Engineer: This site on the tRNA(adenine(34)) deaminase from Natronomonas mixes greasy side chains with charged ones and stretches of exposed backbone. How does a small binder cover the nonpolar parts without stranding polar groups away from water?

The target sequence is: MPDFERFDHESHMAEAIDLAREAVDRGDRPFGSVLVVGDEVVMRESNRVLTEDDVRRHPELHLAYRALRELDAETRAEAVMYTSTEPCPMCSGGMRYAGFGRVVYSVGADEVVEFAGGEPATRASEILDCPVVGGVANEAGRAVHESFW

The starting minibinder, 69 residues long, is: GFEFDEDGNLTEEEMERLAEQELEYLRQNPQLYGQELSDEEYESLKQLLVRLFREAQEAEEERERERRQ

Computed backbone of the complex, before any changes:
Amino acid sequence: MPDFERFDHESHMAEAIDLAREAVDRGDRPFGSVLVVGDEVVMRESNRVLTEDDVRRHPELHLAYRALRELDAETRAEAVMYTSTEPCPMCSGGMRYAGFGRVVYSVGADEVVEFAGGEPATRASEILDCPVVGGVANEAGRAVHESFW
Amino acid sequence: GFEFDEDGNLTEEEMERLAEQELEYLRQNPQLYGQELSDEEYESLKQLLVRLFREAQEAEEERERERRQ
């Protein structure tokens, strides 16, 4: 098992949050994610649903798809997903099958309701089989949502 | 309840049921994600999730066979 506690969580989350800002600047929703193996970012995605007209382009789901095709199961189990906002149930489901070692988010599903309204989503920890840790770089992550909604 | 085949894997019917549960929130909250799904788009996402389930099961089965050999 890799020592996930030694990863630079704040730096990796800052990169995911930057990707969320890039999505907003491009005309997409405020979501960004990175996949990290051995404390190195190996893949990056931002939301591209609107600008690519592709409902599959949630960053978490697309990273899960790419990881299943590009990485073997052992490498995926050693990977950490850093994502600016807690994955929705669809993305949590896709990530569960990719088998990531840990999922880390900045802004929780309960917080998204404060910005966008609606009902809170089923939490990622209820769907994923790996540890889920929230609140990393929360102020910076929330700032993207505060400027968007 | 999930249905499993004789090897302990989820059936395709159960994979579809799980995918539908995971998509329910997305369909109910189009404003959050900027997408109001057509029936065709919904089916496309469901098929993607089922494919991810199948690929993950196949990879785990291959690892198990290699360990037993």

Analyst: It lays two helices and their connecting loop around the target's Met90, with the first helix reaching toward Glu119 and the second toward Tyr65 and Tyr97. Every structure and every effect on binding here is computed, not measured. Each step is compared with the template, meaning the best design so far.

Engineer: Take A59S. The binder's Ala59, in the second helix, has no steady contact with the target.

Analyst: That is predicted to be advantageous, and Ser59 enters the template. Its hydroxyl hydrogen-bonds to the target's Arg76, which a methyl group cannot do, and this probably explains the gain.

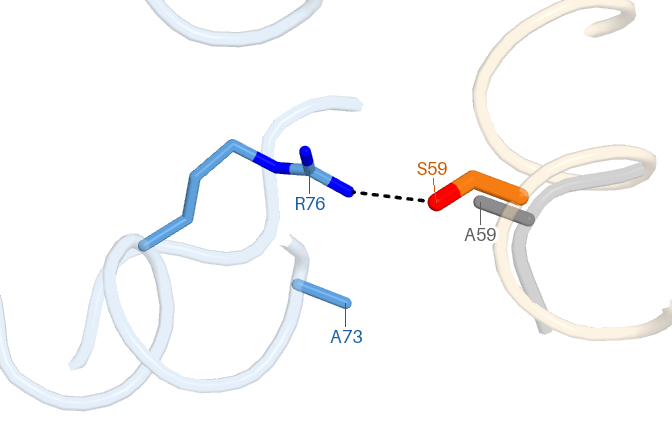
A59S is shown near the target's Ala73 and Arg76, with the old side chain gray, the new one orange and target residues blue. In every panel, a dashed line is a polar contact in that particular model; the text goes by what most predictions agree on, which may be fewer bonds.

Engineer: What about Q35R? Gln35, in the binder's connecting loop, rests against the target's Val49 and Val55 and hydrogen-bonds to His58.

Analyst: The calculation disfavors it, so Gln35 stays. Arginine forms a salt bridge with the target's Asp53 but gives up the glutamine's contacts. The pose shifts, and binder Glu22 loses its backbone hydrogen bond to target Met90. An exposed ion pair seems poor compensation.

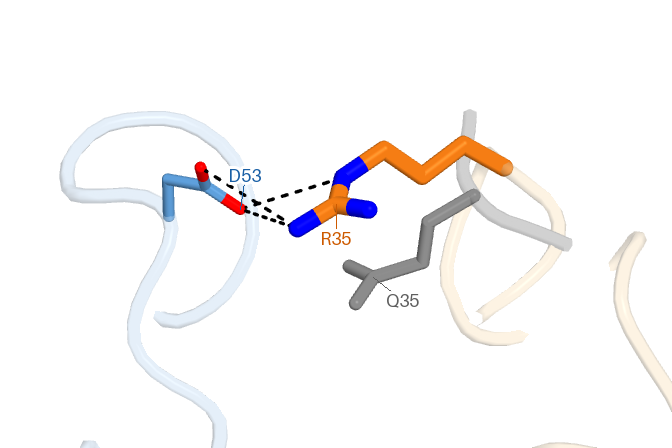
Q35R is shown with the target's Asp53, the old binder overlaid on the new pose.

Engineer: Binder Leu49, in the second helix, lies against the target's Met90. What does L49D do?

Analyst: It is predicted to be severely damaging and is dropped. No reliable binding arrangement emerges. A carboxylate beside methionine would probably shed its water without finding a polar partner.

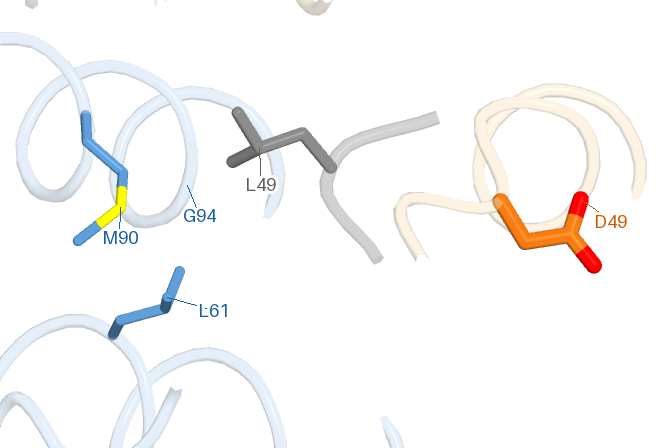
L49D is shown with the target's Leu61, Met90 and Gly94, the variant overlaid on the earlier pose.

Engineer: And E41L? Binder Glu41, in the same helix, touches the target's Val55 and sits close to the like charge of Asp53.

Analyst: This is strongly disfavored by the calculation, and Glu41 remains. The variant's position on the target becomes uncertain. The contacts don't explain that, since removing a repulsion and putting leucine beside valine both look helpful.

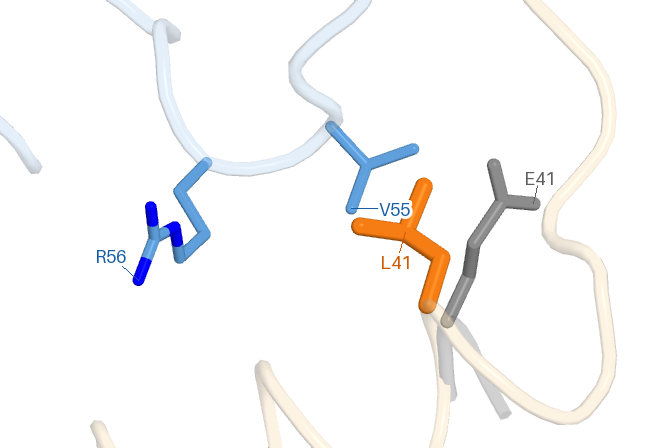
E41L is shown with the target's Val55 and Arg56, the variant overlaid on the earlier pose.

Engineer: Next is Y25I, in the first helix. Binder Tyr25 covers the target's Pro89, Pro120 and Ala121 and hydrogen-bonds to the backbone of Glu119.

Analyst: Isoleucine is predicted to be very damaging, so the template is unchanged. The model finds no trustworthy placement for it. It has neither a flat ring nor a side-chain hydrogen-bond donor, and this patch may need one or both.

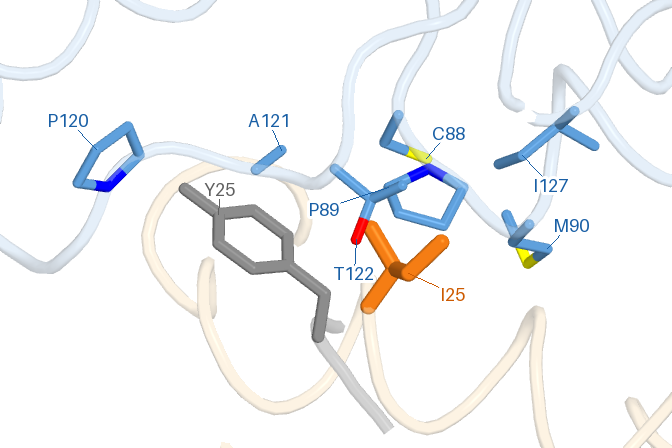
Y25I is overlaid on the earlier pose, among the target's Cys88, Pro89, Met90, Pro120, Ala121, Thr122 and Ile127.

Engineer: Binder Leu23, also in the first helix, touches the target's Met90. How does L23V fare?

Analyst: It is disfavored, and leucine is retained. Val23 makes no lasting target contact, and the backbone hydrogen bond from binder Glu22 to target Met90 disappears. The binder's N-terminal loop gains contacts with target Arg96 and Ile127, apparently not enough. Valine is probably too short to reach the methionine.

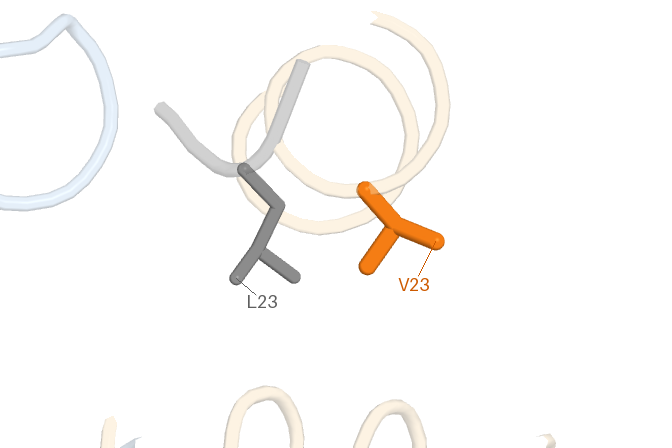
L23V is shown with the old binder overlaid on the new pose and no target residue near enough to draw.

Engineer: Now L52Q. In the second helix, binder Leu52 nestles against the target's Tyr65, Leu68 and Tyr97.

Analyst: The calculation heavily disfavors it, and it is set aside. No dependable complex is predicted. Glutamine is similar in size, so the likely trouble is a polar amide among nonpolar surfaces.

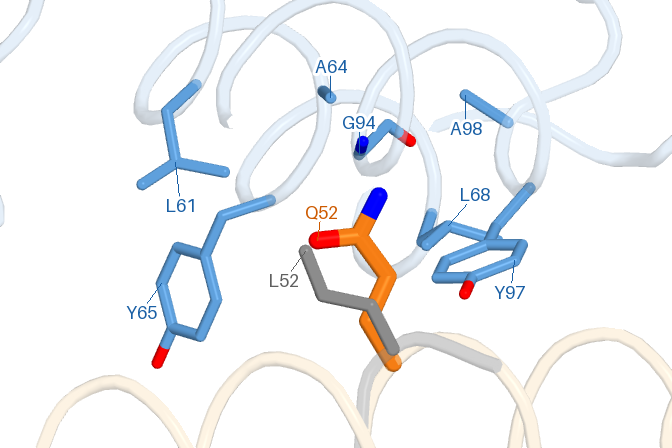
L52Q is overlaid on the earlier pose, among the target's Leu61, Ala64, Tyr65, Leu68, Gly94, Tyr97 and Ala98.

Engineer: Back to binder Leu49 and its contact with target Met90. What happens with L49V?

Analyst: It is predicted to be damaging, though less so than aspartate, and Leu49 stays. Valine still touches Met90, but the pose shifts, binder Leu23 loses that methionine, and binder Glu22 loses its backbone bond to it. The position appears to need leucine's reach as well as its nonpolar character.

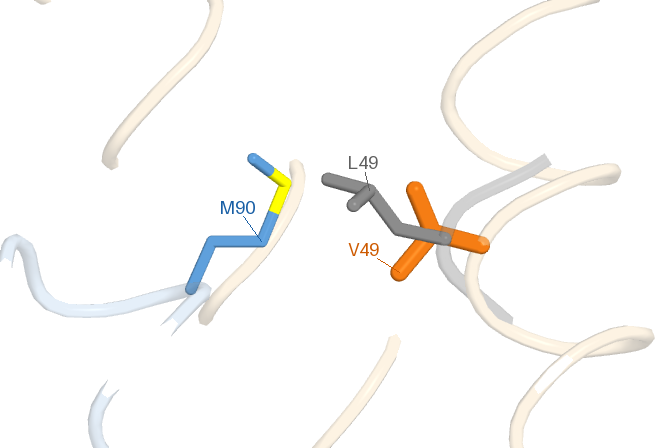
L49V is shown with the target's Met90, the old binder overlaid on the new pose.

Engineer: Then Y25H, replacing the binder tyrosine that lies over target Pro89, Pro120 and Ala121 and bonds to the Glu119 backbone?

Analyst: The calculation favors it, and His25 joins the template. It loses Pro120 but still touches Pro89 and Ala121, and it hydrogen-bonds to the backbone of both Glu119 and Ala121. Binder Asn29 also gains a bond to the target's Glu119 backbone. Taken with the isoleucine result, this suggests the patch suits a flat ring that can hydrogen-bond.

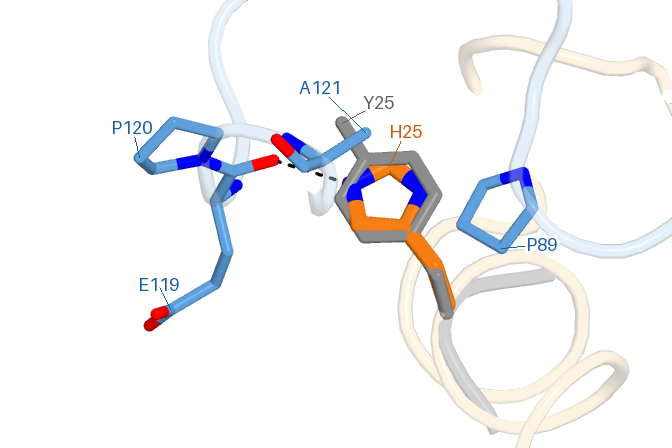
Y25H is shown with the target's Pro89, Glu119, Pro120 and Ala121.

Engineer: Consider E22L. Binder Glu22, in the first helix, touches the target's Gly93, hydrogen-bonds to Tyr97 and shares that backbone bond with Met90.

Analyst: Leucine is predicted to be advantageous and is carried forward. It keeps the backbone bond and the Gly93 contact, and trades the Tyr97 bond for contact with target Pro89 and Ile127. Binder Phe2 and Phe4 also settle onto the target. Covering this nonpolar patch seems to outweigh the lost hydrogen bonds, which include those of binder Gln35 and Ser59.

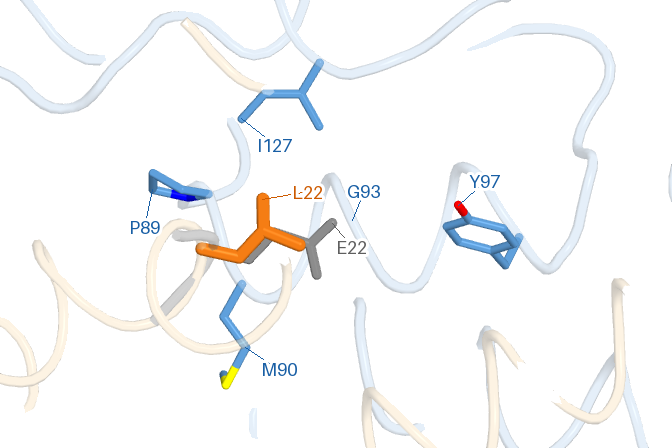
E22L is shown with the target's Pro89, Met90, Gly93, Tyr97 and Ile127.

Engineer: Binder Gln28, late in the first helix, has no consistent partner on the target. What of Q28R?

Analyst: It is predicted to be tolerated, with essentially no change, so the template keeps glutamine. Arg28 forms a salt bridge with the target's Glu119, but water may compete too well at this edge for the pair to add much.

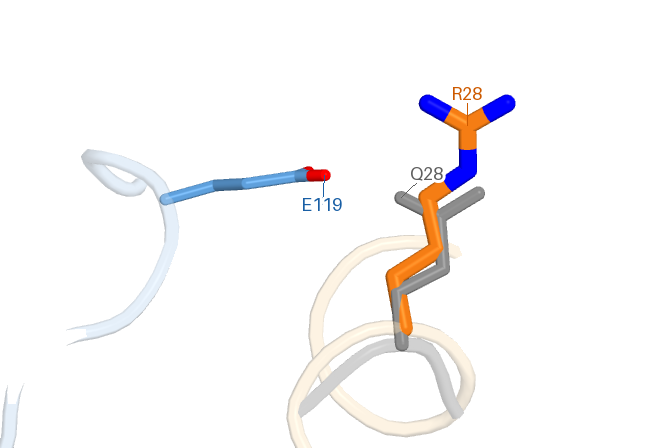
Q28R is shown with the target's Glu119.

Engineer: What about G8Y+Q28R+L52I together? Binder Gly8, in the N-terminal loop, and Gln28 lack steady target contacts, while Leu52 touches the target's Tyr65 and Leu68.

Analyst: The combination is favored by the calculation, and all three enter the template. Tyr8 finds no stable partner, and Arg28 again pairs with target Glu119. Ile52 keeps the leucine's contacts and adds target Gly94, while binder Arg51 and Glu55 come against target Tyr65 and Leu68, respectively. A closer fit of the second helix is plausible, but no single substitution can take the credit. Only Q28R has a result of its own, and that is neutral.

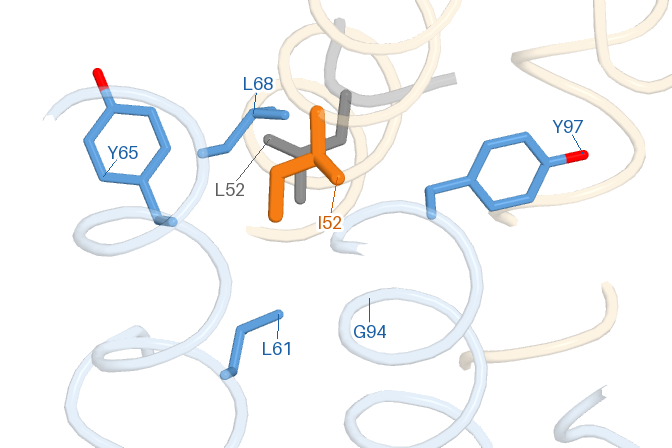
L52I is shown with the target's Leu61, Tyr65, Leu68, Gly94 and Tyr97.

Engineer: Next door, binder Phe53 leans on the target's Tyr97. How about F53K?

Analyst: The prediction is neutral, and Phe53 stays. Lysine also lies against Tyr97, presumably through its hydrocarbon stretch, so an aromatic ring seems unnecessary here.

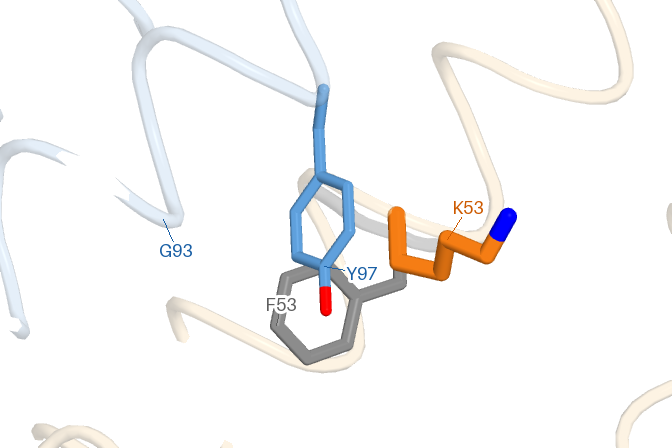
F53K is shown with the target's Gly93 and Tyr97.

Engineer: And F4L? Phe4, in the binder's N-terminal loop, contacts the target's Arg96, Tyr97 and Ile127.

Analyst: That is predicted to be tolerated without gain, and it is not adopted. Leu4 loses Tyr97, keeps the other contacts and adds a hydrogen bond from its backbone to Arg96. Those changes may roughly cancel.

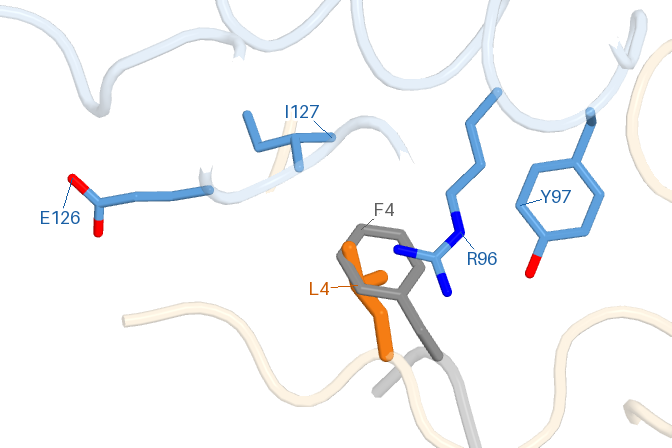
F4L is shown with the target's Arg96, Tyr97, Glu126 and Ile127.

Engineer: Gly34, in the binder's connecting loop, only grazes the target's Arg29 and Leu50. What does G34Q bring?

Analyst: The calculation is indifferent, so glycine remains. Glutamine merely brushes target Arg29, Val49 and His58, probably burying too little to matter.

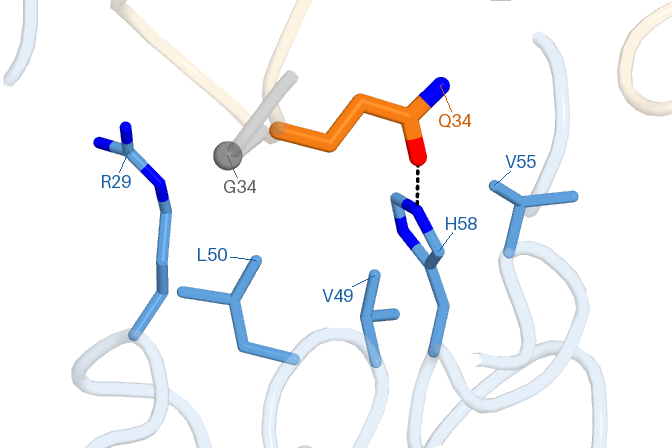
G34Q is shown with the target's Arg29, Val49, Leu50, Val55 and His58.

Engineer: In the same loop, the backbone of binder Gln31 hydrogen-bonds to the target's Arg29. What about Q31S?

Analyst: Serine is predicted to be tolerated, with no real difference, and Gln31 is kept. The same bond forms, as one might expect of a contact made through the backbone.

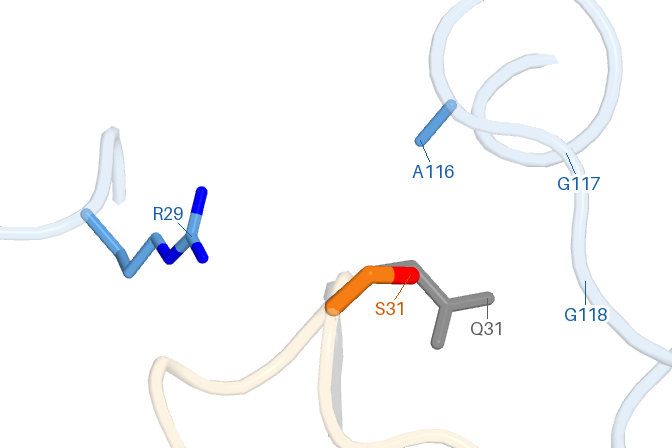
Q31S is shown with the target's Arg29, Ala116, Gly117 and Gly118.

Engineer: Which design comes out best overall?

Analyst: The one carrying G8Y+E22L+Y25H+Q28R+L52I+A59S. The calculation favors it far above the start and models its interface with confidence.

Its sequence is: GFEFDEDYNLTEEEMERLAEQLLEHLRRNPQLYGQELSDEEYESLKQLLVRIFREAQESEEERERERRQ

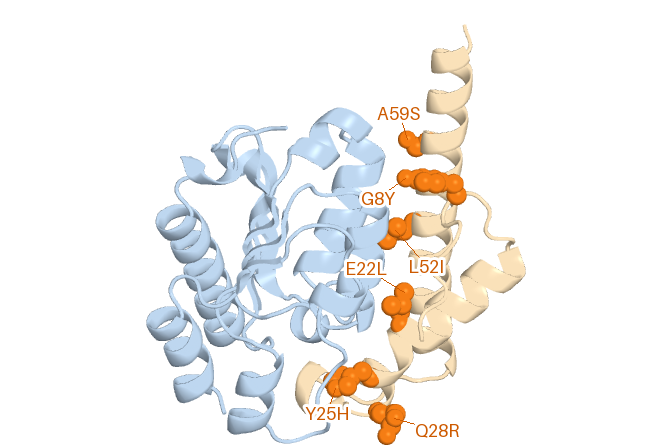
The whole final complex is shown with the target pale blue, the binder pale orange and the side chains that differ from the start as orange spheres.

Engineer: So what does this target want from a binder?

Analyst: The predictions favor a nonpolar center. Binder Leu23 and Leu49 reach target Met90, alongside Leu26 and Leu45, which are not varied here. Binder Leu22 covers target Pro89, Gly93 and Ile127, and leucine or isoleucine at binder position 52 fits against target Tyr65 and Leu68. Position 25 does best with a hydrogen-bonding ring, histidine above tyrosine, facing the target's backbone around Glu119.

At the edges, the predictions favor keeping binder Gln35 and Glu41, the latter despite its like-charged neighbor. Ser59 helps when introduced, though its hydrogen bond does not persist, and positions 4, 28, 31, 34 and 53 accept the alternatives tried. The things to avoid are aspartate at 49, glutamine at 52, isoleucine at 25, shortening Leu23 or Leu49, and counting on a new surface salt bridge alone to improve predicted binding.